Nanobody variants against UPF0235 protein FJW79_00780

The starting design is a nanobody (VHH) modelled against a helix and the neighbouring strands of UPF0235 protein FJW79_00780, from Actinomycetota. The structures and binding effects described here are inferred by computation, not observed.

Target sequence: MAGMALPPEVVAPHPDGVVVTVWVVPGASRDEVVGRHGGALRVRVTAPADGGRANRAAAALVARALGGEGGTVISGRASRRKRVVVAGVSAAAAAMRLQSVIGDG

Starting nanobody: QVQLVESGGGLVQAGASLRLSCAASGSIYITELSVMGWYRQAPGKQRELVAAILTIAGDTNYADSVKGRFTISRDRAKNMVYLQMNSLKPEDTAVYYCNFNDWGGDPLLNSWGQGTQVTVSS

Co-folded model of the target and the binder:
């Protein structure tokens, strides 16, 4: 893509809910939302990086964290950096929920 | 660059009230996804969210342990966020930190203040 781009958004509005940019660490010891890492929400999933399992696990984890109805990876299928649509939650509500799961110390 | 300065902490007896203030300054870019909030950290514990407010819309969220006792508010014109703390308990003893974060933009918009100590004696 040519041209100037805005910094990556962690959270953006979407017609079906919200789009979240995630950095997925597969094969972890447990599923967890770790925190913000640059322009992405860092998530760890136990699922391996094979057969789309990590994608499905990451989408589900993010949907639960945001209180959404479900999650779908819409880009970044072969990359750790992915975009996930979470249905049933607005971008503002998602931003609020993420404040409660991220406590930097 | 956003700089946050907390004030209003102190030593009070259980049942008393305190009002914390947080002044934000610098180059502030606010979107619908900008959130201001108060966190607290007691010795030996993790920092936890106390209250948050959407900077533009004004919607709020509270930790269960403070619901009904604490109220977050903001003054957008002055770039101030407040935490009114009523019916204080010894368990509220902590360093209270102000936070500004924007989830839709530049990662540099996740800013923390230096903290203000609140101590509640029995």
């Amino acid at each position: 893509m040519a041209g100037m781009a805005l910094p990556p958004e962690v959270v953006a509005p979407h017609p079906d809910g919200v789009v979240v940019t995630v950095w997925v660490v597969p094969g972890a010891s447990r599923d967890e939302v770790v925190g913000r890492h640059g322009g992405a929400l860092r998530v760890r999933v136990t699922a391996p990086a094979d057969g789309g399992r990590a994608n499905r696990a990451a989408a589900a984890l993010v949907a639960r964290a945001l209180g959404g109805e479900g999650g779908t990876v819409i880009s970044g299928r072969a990359s750790r950096r992915k975009r996930v649509v979470v249905a049933g939650v607005s971008a503002a509500a998602a931003a609020m929920r993420l404040q409660s799961v991220i406590g930097d110390g | 660059q956003v700089q946050l300065v907390e004030s209003g902490g102190g030593l009070v007896q259980a049942g008393a009230s305190l009002r914390l203030s947080c002044a934000a300054s610098g180059s502030i870019y606010i979107t619908e996804l900008s959130v201001m909030g108060w966190y607290r950290q007691a010795p030996g514990k993790q920092r936890e969210l106390v209250a948050a407010i959407l900077t533009i819309a004004g919607d709020t969220n509270y930790a269960d342990s403070v619901k009904g006792r604490f109220t977050i508010s903001r003054d957008r014109a002055k770039n101030m966020v407040y935490l009114q703390m009523n019916s204080l308990k010894p368990e509220d003893t902590a360093v209270y930190y102000c936070n500004f974060n924007d989830w839709g933009g530049d990662p540099l918009l996740n800013s923390w203040g230096q903290g203000t100590q609140v101590t509640v004696s029995s």

Numbering runs sequentially along each chain rather than by an antibody scheme. Residues belong to the nanobody unless marked as the target's.

In CDR1, L33 rests on target V11 and A91, and V35 on target A95 and Q99. A52, L54 and N61 of CDR2 surround target M96, while framework Y39 hydrogen-bonds to the helix backbone. In CDR3, N99 and N101 hydrogen-bond to target Q99, and W103 lies among target V10, V11, R36, A95, L98 and I102. Each variant is built on the current lead, initially this design, and compared with it.

1. G105L + L108Y gives a predicted gain and becomes the current lead. In CDR3, G105 loses its backbone hydrogen bond to target R36 on becoming leucine, which only grazes target E9, and P107 leaves target G38. Neither leucine nor tyrosine makes steady contact at 108, so the contacts do not explain the gain.

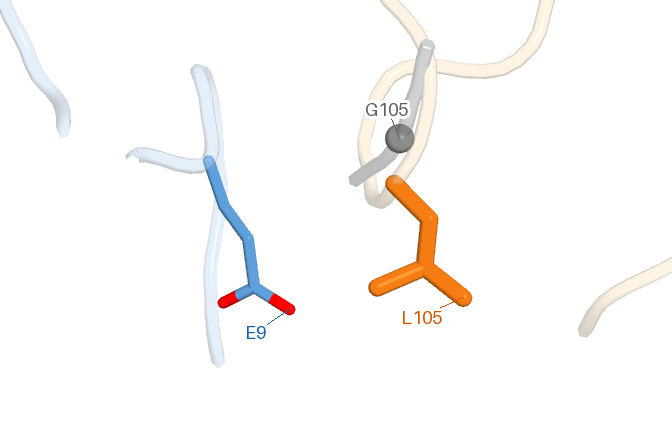
G105L beside target E9, with the old side chain in gray, the new one in orange and target residues in blue. Dashes in these pictures mark polar contacts in a single prediction; only those that persist from model to model count as bonds in the text.

2. E32P + L33E + N101Q produces a large predicted loss, and the nanobody sits differently. L33 covered target V11 and A91, whereas glutamate packs against target A92 and bonds to its backbone. The longer Q101 gives up hydrogen bonds to target R36 and Q99. Position 32 skims target A92 either way. Charge on a nonpolar patch and a displaced amide are both plausible costs.

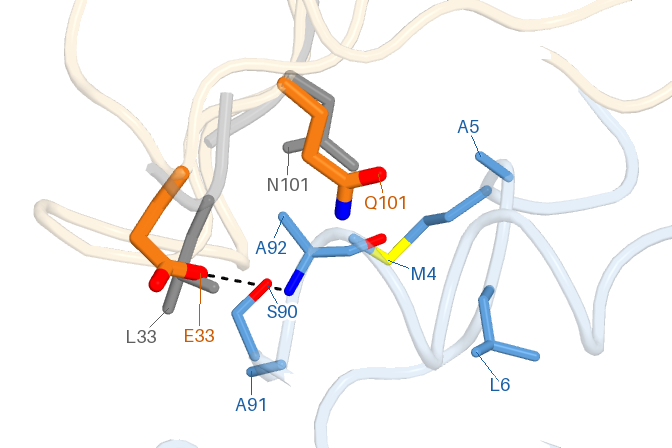
L33E and N101Q near target L6, A91 and A92, with the old binder laid onto the new pose.

3. L33Y + D59S + W103F is predicted to be strongly deleterious, with no reliable binding pose. Phenylalanine is smaller than W103, which fills the site between target V11, R36 and L98, and it lacks a ring hydrogen-bond donor. Tyrosine may also crowd the space L33 occupied by target A91. D59 in CDR2 had only brushed target M96.

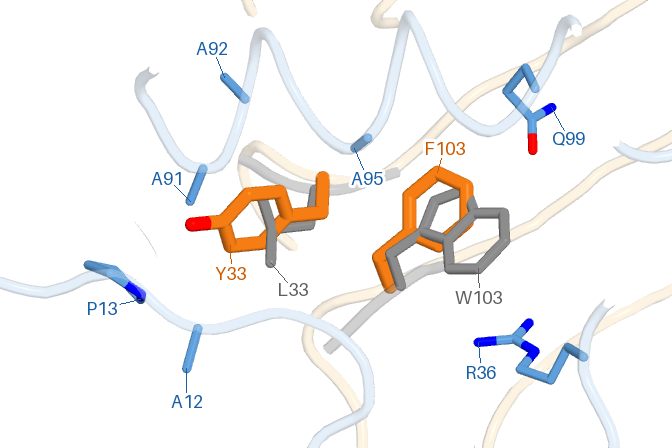
W103F and L33Y near target R36, A91, A95 and Q99, with the variant laid onto the earlier design's pose.

4. Y29S + D106S brings a large predicted loss and leaves the pose uncertain. Neither Y29 in CDR1 nor D106 in CDR3 was in steady contact with the target, so the contacts offer no explanation.

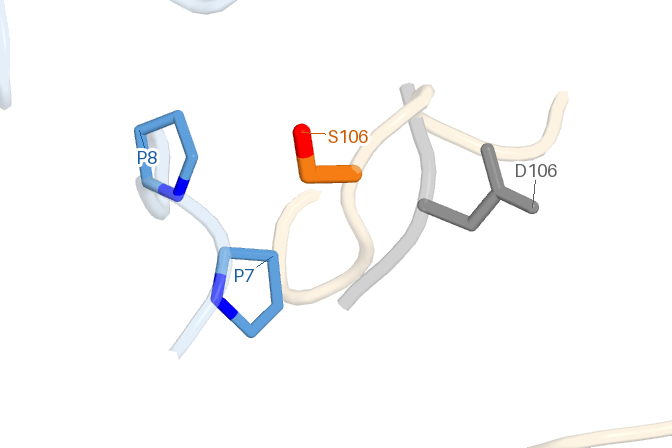
D106S beside target P7 and P8.

5. T55L + D106S + L109E is predicted to be beneficial and is carried forward as the current lead. Unlike aspartate, S106 hydrogen-bonds to the backbone of target P7. Neither L55 in CDR2 nor E109 in CDR3 engages the target steadily. Y108 now packs against target V10, W103 trades target A95 for L41, and N101 and D102 lose their bonds to target R36. A small hydroxyl plausibly suits the backbone of this target loop, though its contribution is not isolated.

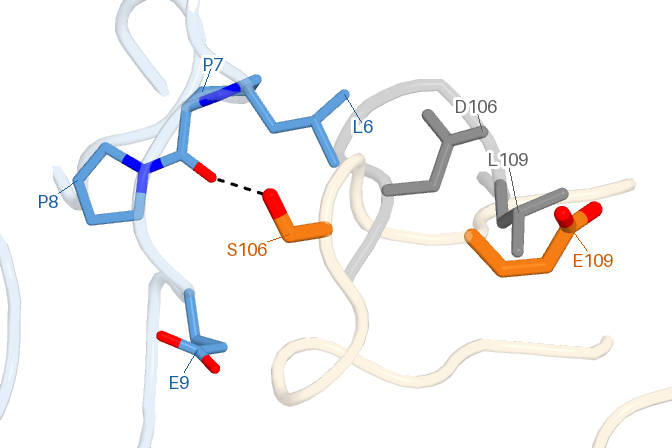
D106S and L109E with target L6, P7, P8 and E9.

6. For L33W + N99F + S106Y, the result is a large predicted loss with a shifted pose. W33 extends beyond leucine's patch to target A12, P13 and V18. F99 packs against target Q99, while Y39 loses its bond to that residue's backbone. Y106 replaces serine's hydrogen bond to target P7 with packing. The bulky rings may add surface at the expense of fit.

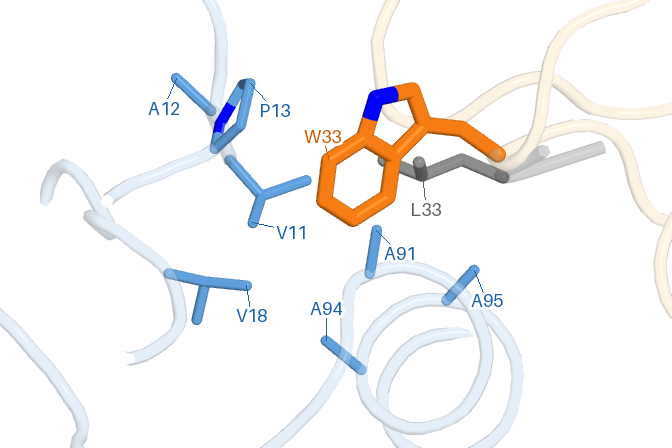
L33W among target V11, A12, P13, V18, A91 and A95.

7. N99F + N110F, both in CDR3, is predicted to be deleterious. N99 only grazed target I102 in the current lead. Phenylalanine again presses on target Q99, and the Y39 backbone bond again disappears, suggesting that the ring intrudes there. F110 also gives up asparagine's packing against target R36.

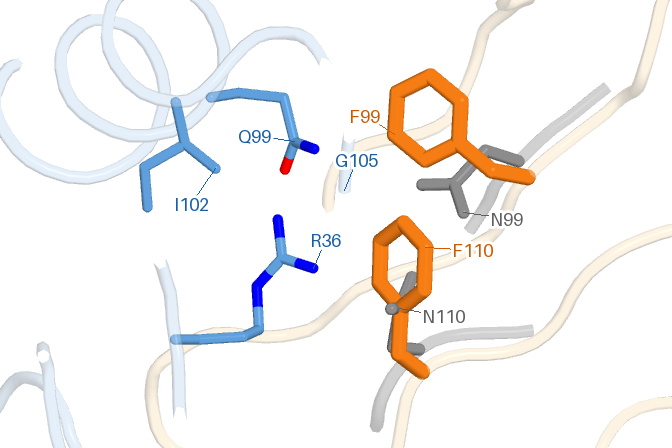
N110F and N99F near target R36, Q99 and I102.

8. D102N + Y108L + E109D yields a predicted loss. In the current lead, Y108 packs against target V10, R36 and G39 and hydrogen-bonds to R36, whereas L108 makes no steady contact. N102 now brushes target R36 and the D109 backbone bonds to it, but this apparently does not make up for the tyrosine.

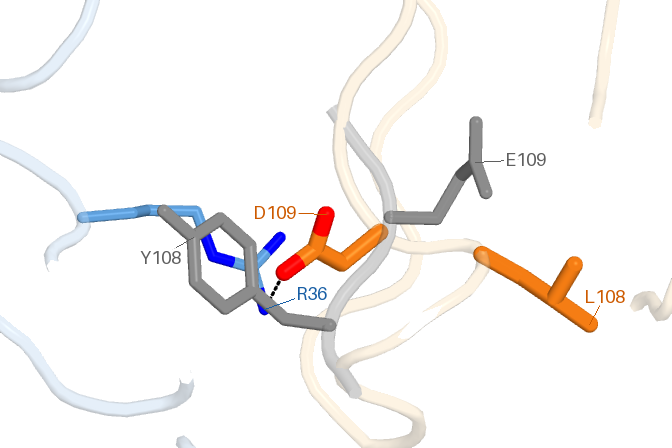
Y108L and E109D near target R36, with the old binder laid onto the new pose.

9. E32V + G104Y is predicted to be strongly deleterious. G104, next to W103, lay lightly against target E9 and V11. Tyrosine packs onto E9, the pose shifts, and S106 loses its bond to target P7. V32 drops a marginal contact with target A92. The loop may need glycine's small size or backbone freedom.

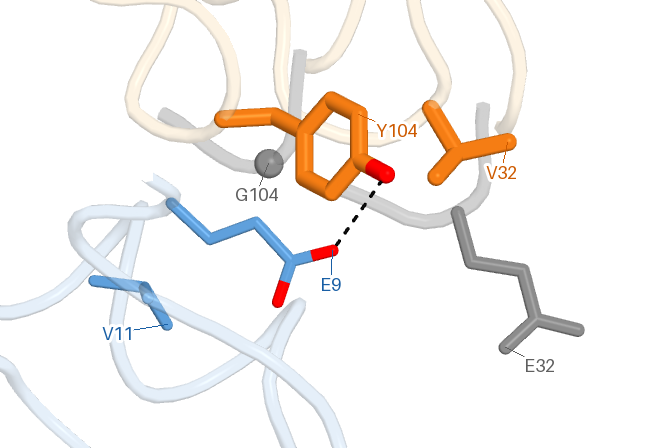
G104Y and E32V, shown with target E9 and V11.

10. A large predicted loss follows N101L + W103H + S106W, for which no dependable pose emerges. Leucine cannot reproduce the N101 hydrogen bond to target Q99. Histidine is smaller and more polar than W103, a likely mismatch for target V10, V11, L41 and L98. Tryptophan removes the serine hydroxyl beside target P7.

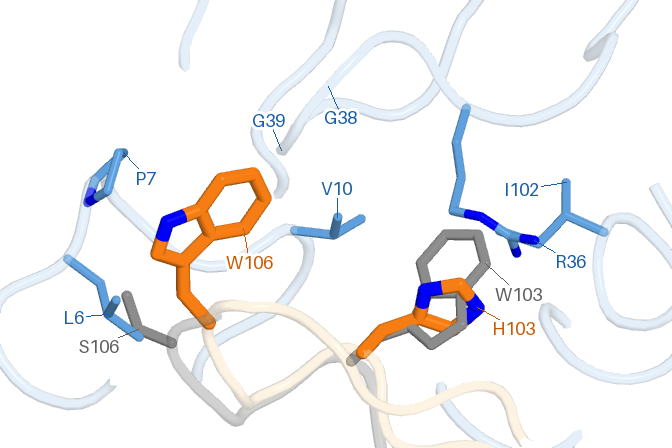
W103H and S106W near target P7, V10, R36 and I102.

11. N61S + P107V + N110F gives a predicted loss. The shorter S61 only just reaches target M96, which asparagine packed against. V107 loses proline's light touch on target P7, and F110 again fails to keep the contact with target R36. Thinner packing on both sides of the interface may be responsible.

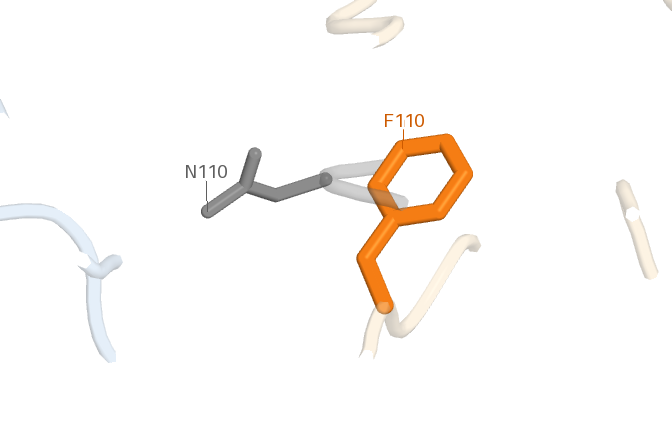
N110F, with the old binder laid onto the new pose and no target residue close enough to draw.

12. G104A + Y108D is predicted to be deleterious. Alanine skims target E9 and V11 much as glycine did, although S106 loses its bond to target P7. Aspartate might seem a natural partner for target R36, but it makes no steady contact, and all of tyrosine's interactions go. Reach and packing surface may matter more than charge here.

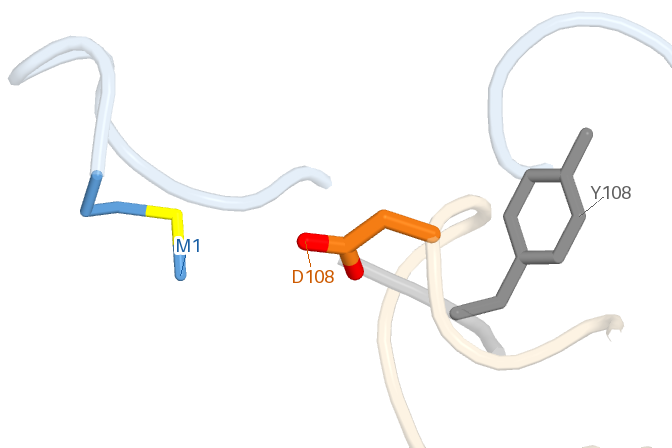
Y108D with target M1, the old binder laid onto the new pose.

13. The outcome of Y29S + L105G + Y108L is a predicted loss. This time L108 keeps the packing against target V10, R36 and G39, but it cannot form tyrosine's hydrogen bond to R36, a possible cost. S106 also lets go of target P7. Position 29 stays out of steady contact, and G105 only grazes target P8 and E9.

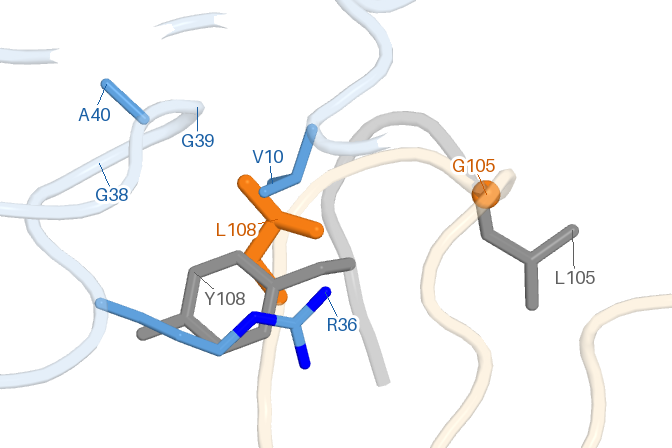
Y108L and L105G near target V10, R36 and G39, with the old binder laid onto the new pose.

14. L54R + N99L leads to a large predicted loss and no trustworthy pose. L54 covered target A92 and M96, a nonpolar stretch of helix that probably accommodates a long, charged arginine poorly. Leucine also removes the polar amide at 99, which had only light contact with target I102.

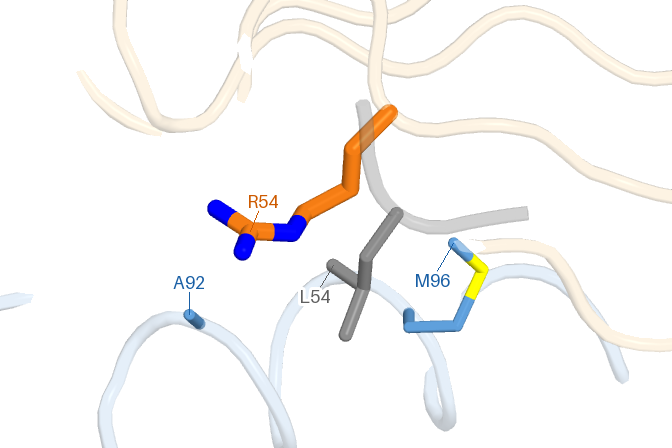
L54R beside target A92 and M96.

15. L33T + L105G gives a predicted gain and becomes the current lead. T33 retains target A91 and A95 but releases V11, and the restored G105 skims target E9 as leucine did. W103 adds packing with target A95 and V101, and S106 with target E9. Meanwhile W103 loses its backbone bond to target V10, and Y108 its bond to target R36 and its contact with V10. The smaller residues may let W103 settle closer to the helix, but their effects cannot be separated.

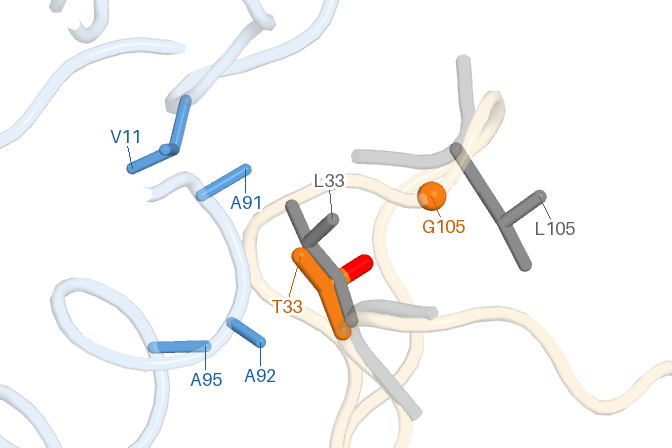
L33T and L105G, shown with target V11, A91, A92 and A95.

16. I53Y + L54W + N101T is predicted to be strongly deleterious, with the pose unresolved. Two large rings enter CDR2, where I53 brushed target M96 and L54 fitted against target A92 and M96, and they may crowd the helix. Threonine may also be too short to keep the N101 bond to target Q99.

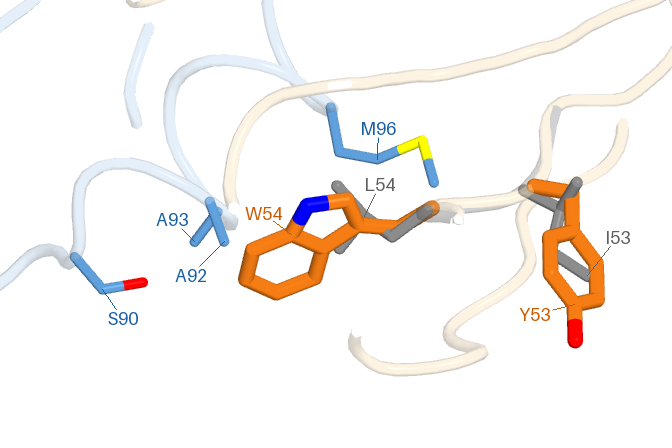
L54W and I53Y near target A92, A93 and M96, with the variant laid onto the earlier design's pose.

17. N61R + N101F + G105I also shows a large predicted loss and has no convincing pose. Arginine brings charge to where N61 packed against target M96. Phenylalanine removes the amide that bonded to target Q99, and isoleucine may stiffen the loop by target E9. Any of these could contribute.

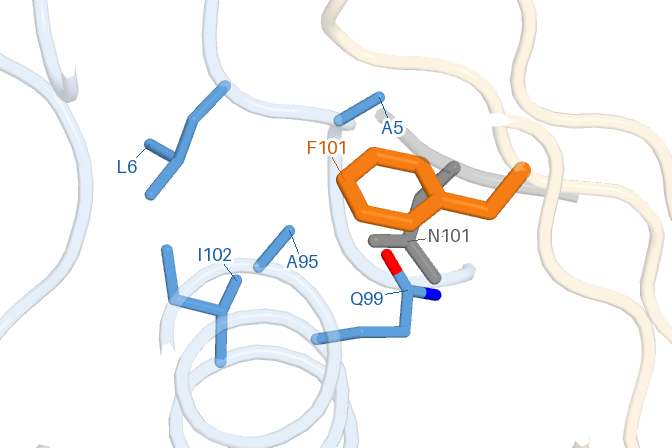
N101F near target A95, Q99 and I102.

18. With T33V + V35L + G104P, the predicted loss is large and no pose is well supported. Valine removes the T33 hydroxyl beside target A91 and A95, and leucine enlarges V35 where it meets target A95 and Q99. Proline restricts the backbone next to W103 and could disturb that residue's placement.

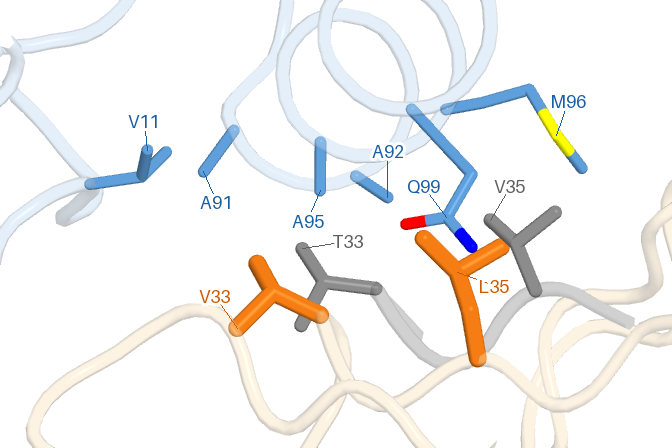
T33V and V35L near target A91, A95 and Q99.

19. T33V + G104Q is predicted to be strongly deleterious. V33 keeps threonine's contacts with target A91 and A95. Q104 packs against target E9 and A12, while W103 loses target L41 and V101 despite regaining its backbone bond to target V10. A side chain at 104 may unseat the tryptophan, although an effect of valine cannot be excluded.

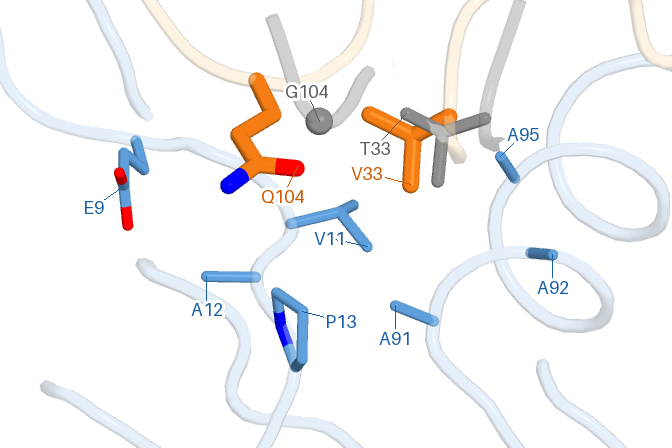
T33V and G104Q near target E9, A12, A91 and A95.

The best design overall is variant 15, which differs from the start by L33T + T55L + D106S + L108Y + L109E. It shows a large predicted gain over the starting design, and its interface is modelled with confidence.

Final nanobody: QVQLVESGGGLVQAGASLRLSCAASGSIYITETSVMGWYRQAPGKQRELVAAILLIAGDTNYADSVKGRFTISRDRAKNMVYLQMNSLKPEDTAVYYCNFNDWGGSPYENSWGQGTQVTVSS

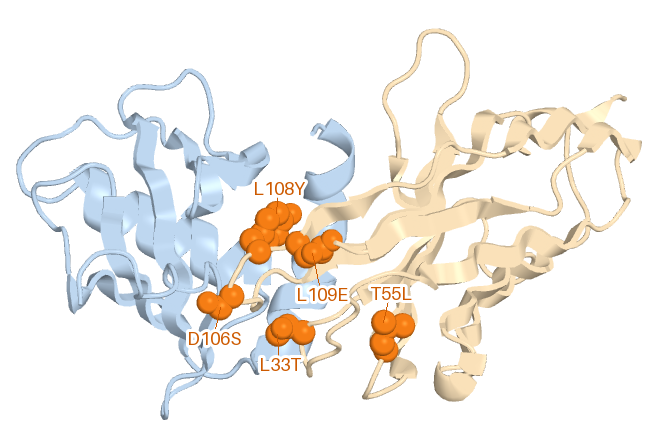
The final complex, with the target in pale blue, the binder in pale orange and side chains that differ from the start as orange spheres.

Because substitutions were always combined, preferences at single positions remain inferences. The predictions favor tryptophan at 103, filling the largely nonpolar site formed by target V10, V11, R36, L41, A95, L98 and V101 and pairing with the V11 backbone. They also favor glycine beside it at 104, and N101 and Y39 as hydrogen-bond partners for target Q99.

Along the helix, the predictions favor compact, uncharged side chains: T33 and V35 against target A91, A95 and Q99, and A52, L54 and N61 around target M96. At the edges, S106 supplies a small hydroxyl for the backbone of target P7, Y108 a broad ring against target R36, and framework W112 packing against target I102.

The changes to avoid, as far as the predictions go, are large rings or charges at 33 and 54, hydrophobic replacements at 99 and 110, smaller rings at 103, and any of the replacements tried at 101 and 104. Extra bulk often makes new contacts on this target yet still accompanies a predicted loss.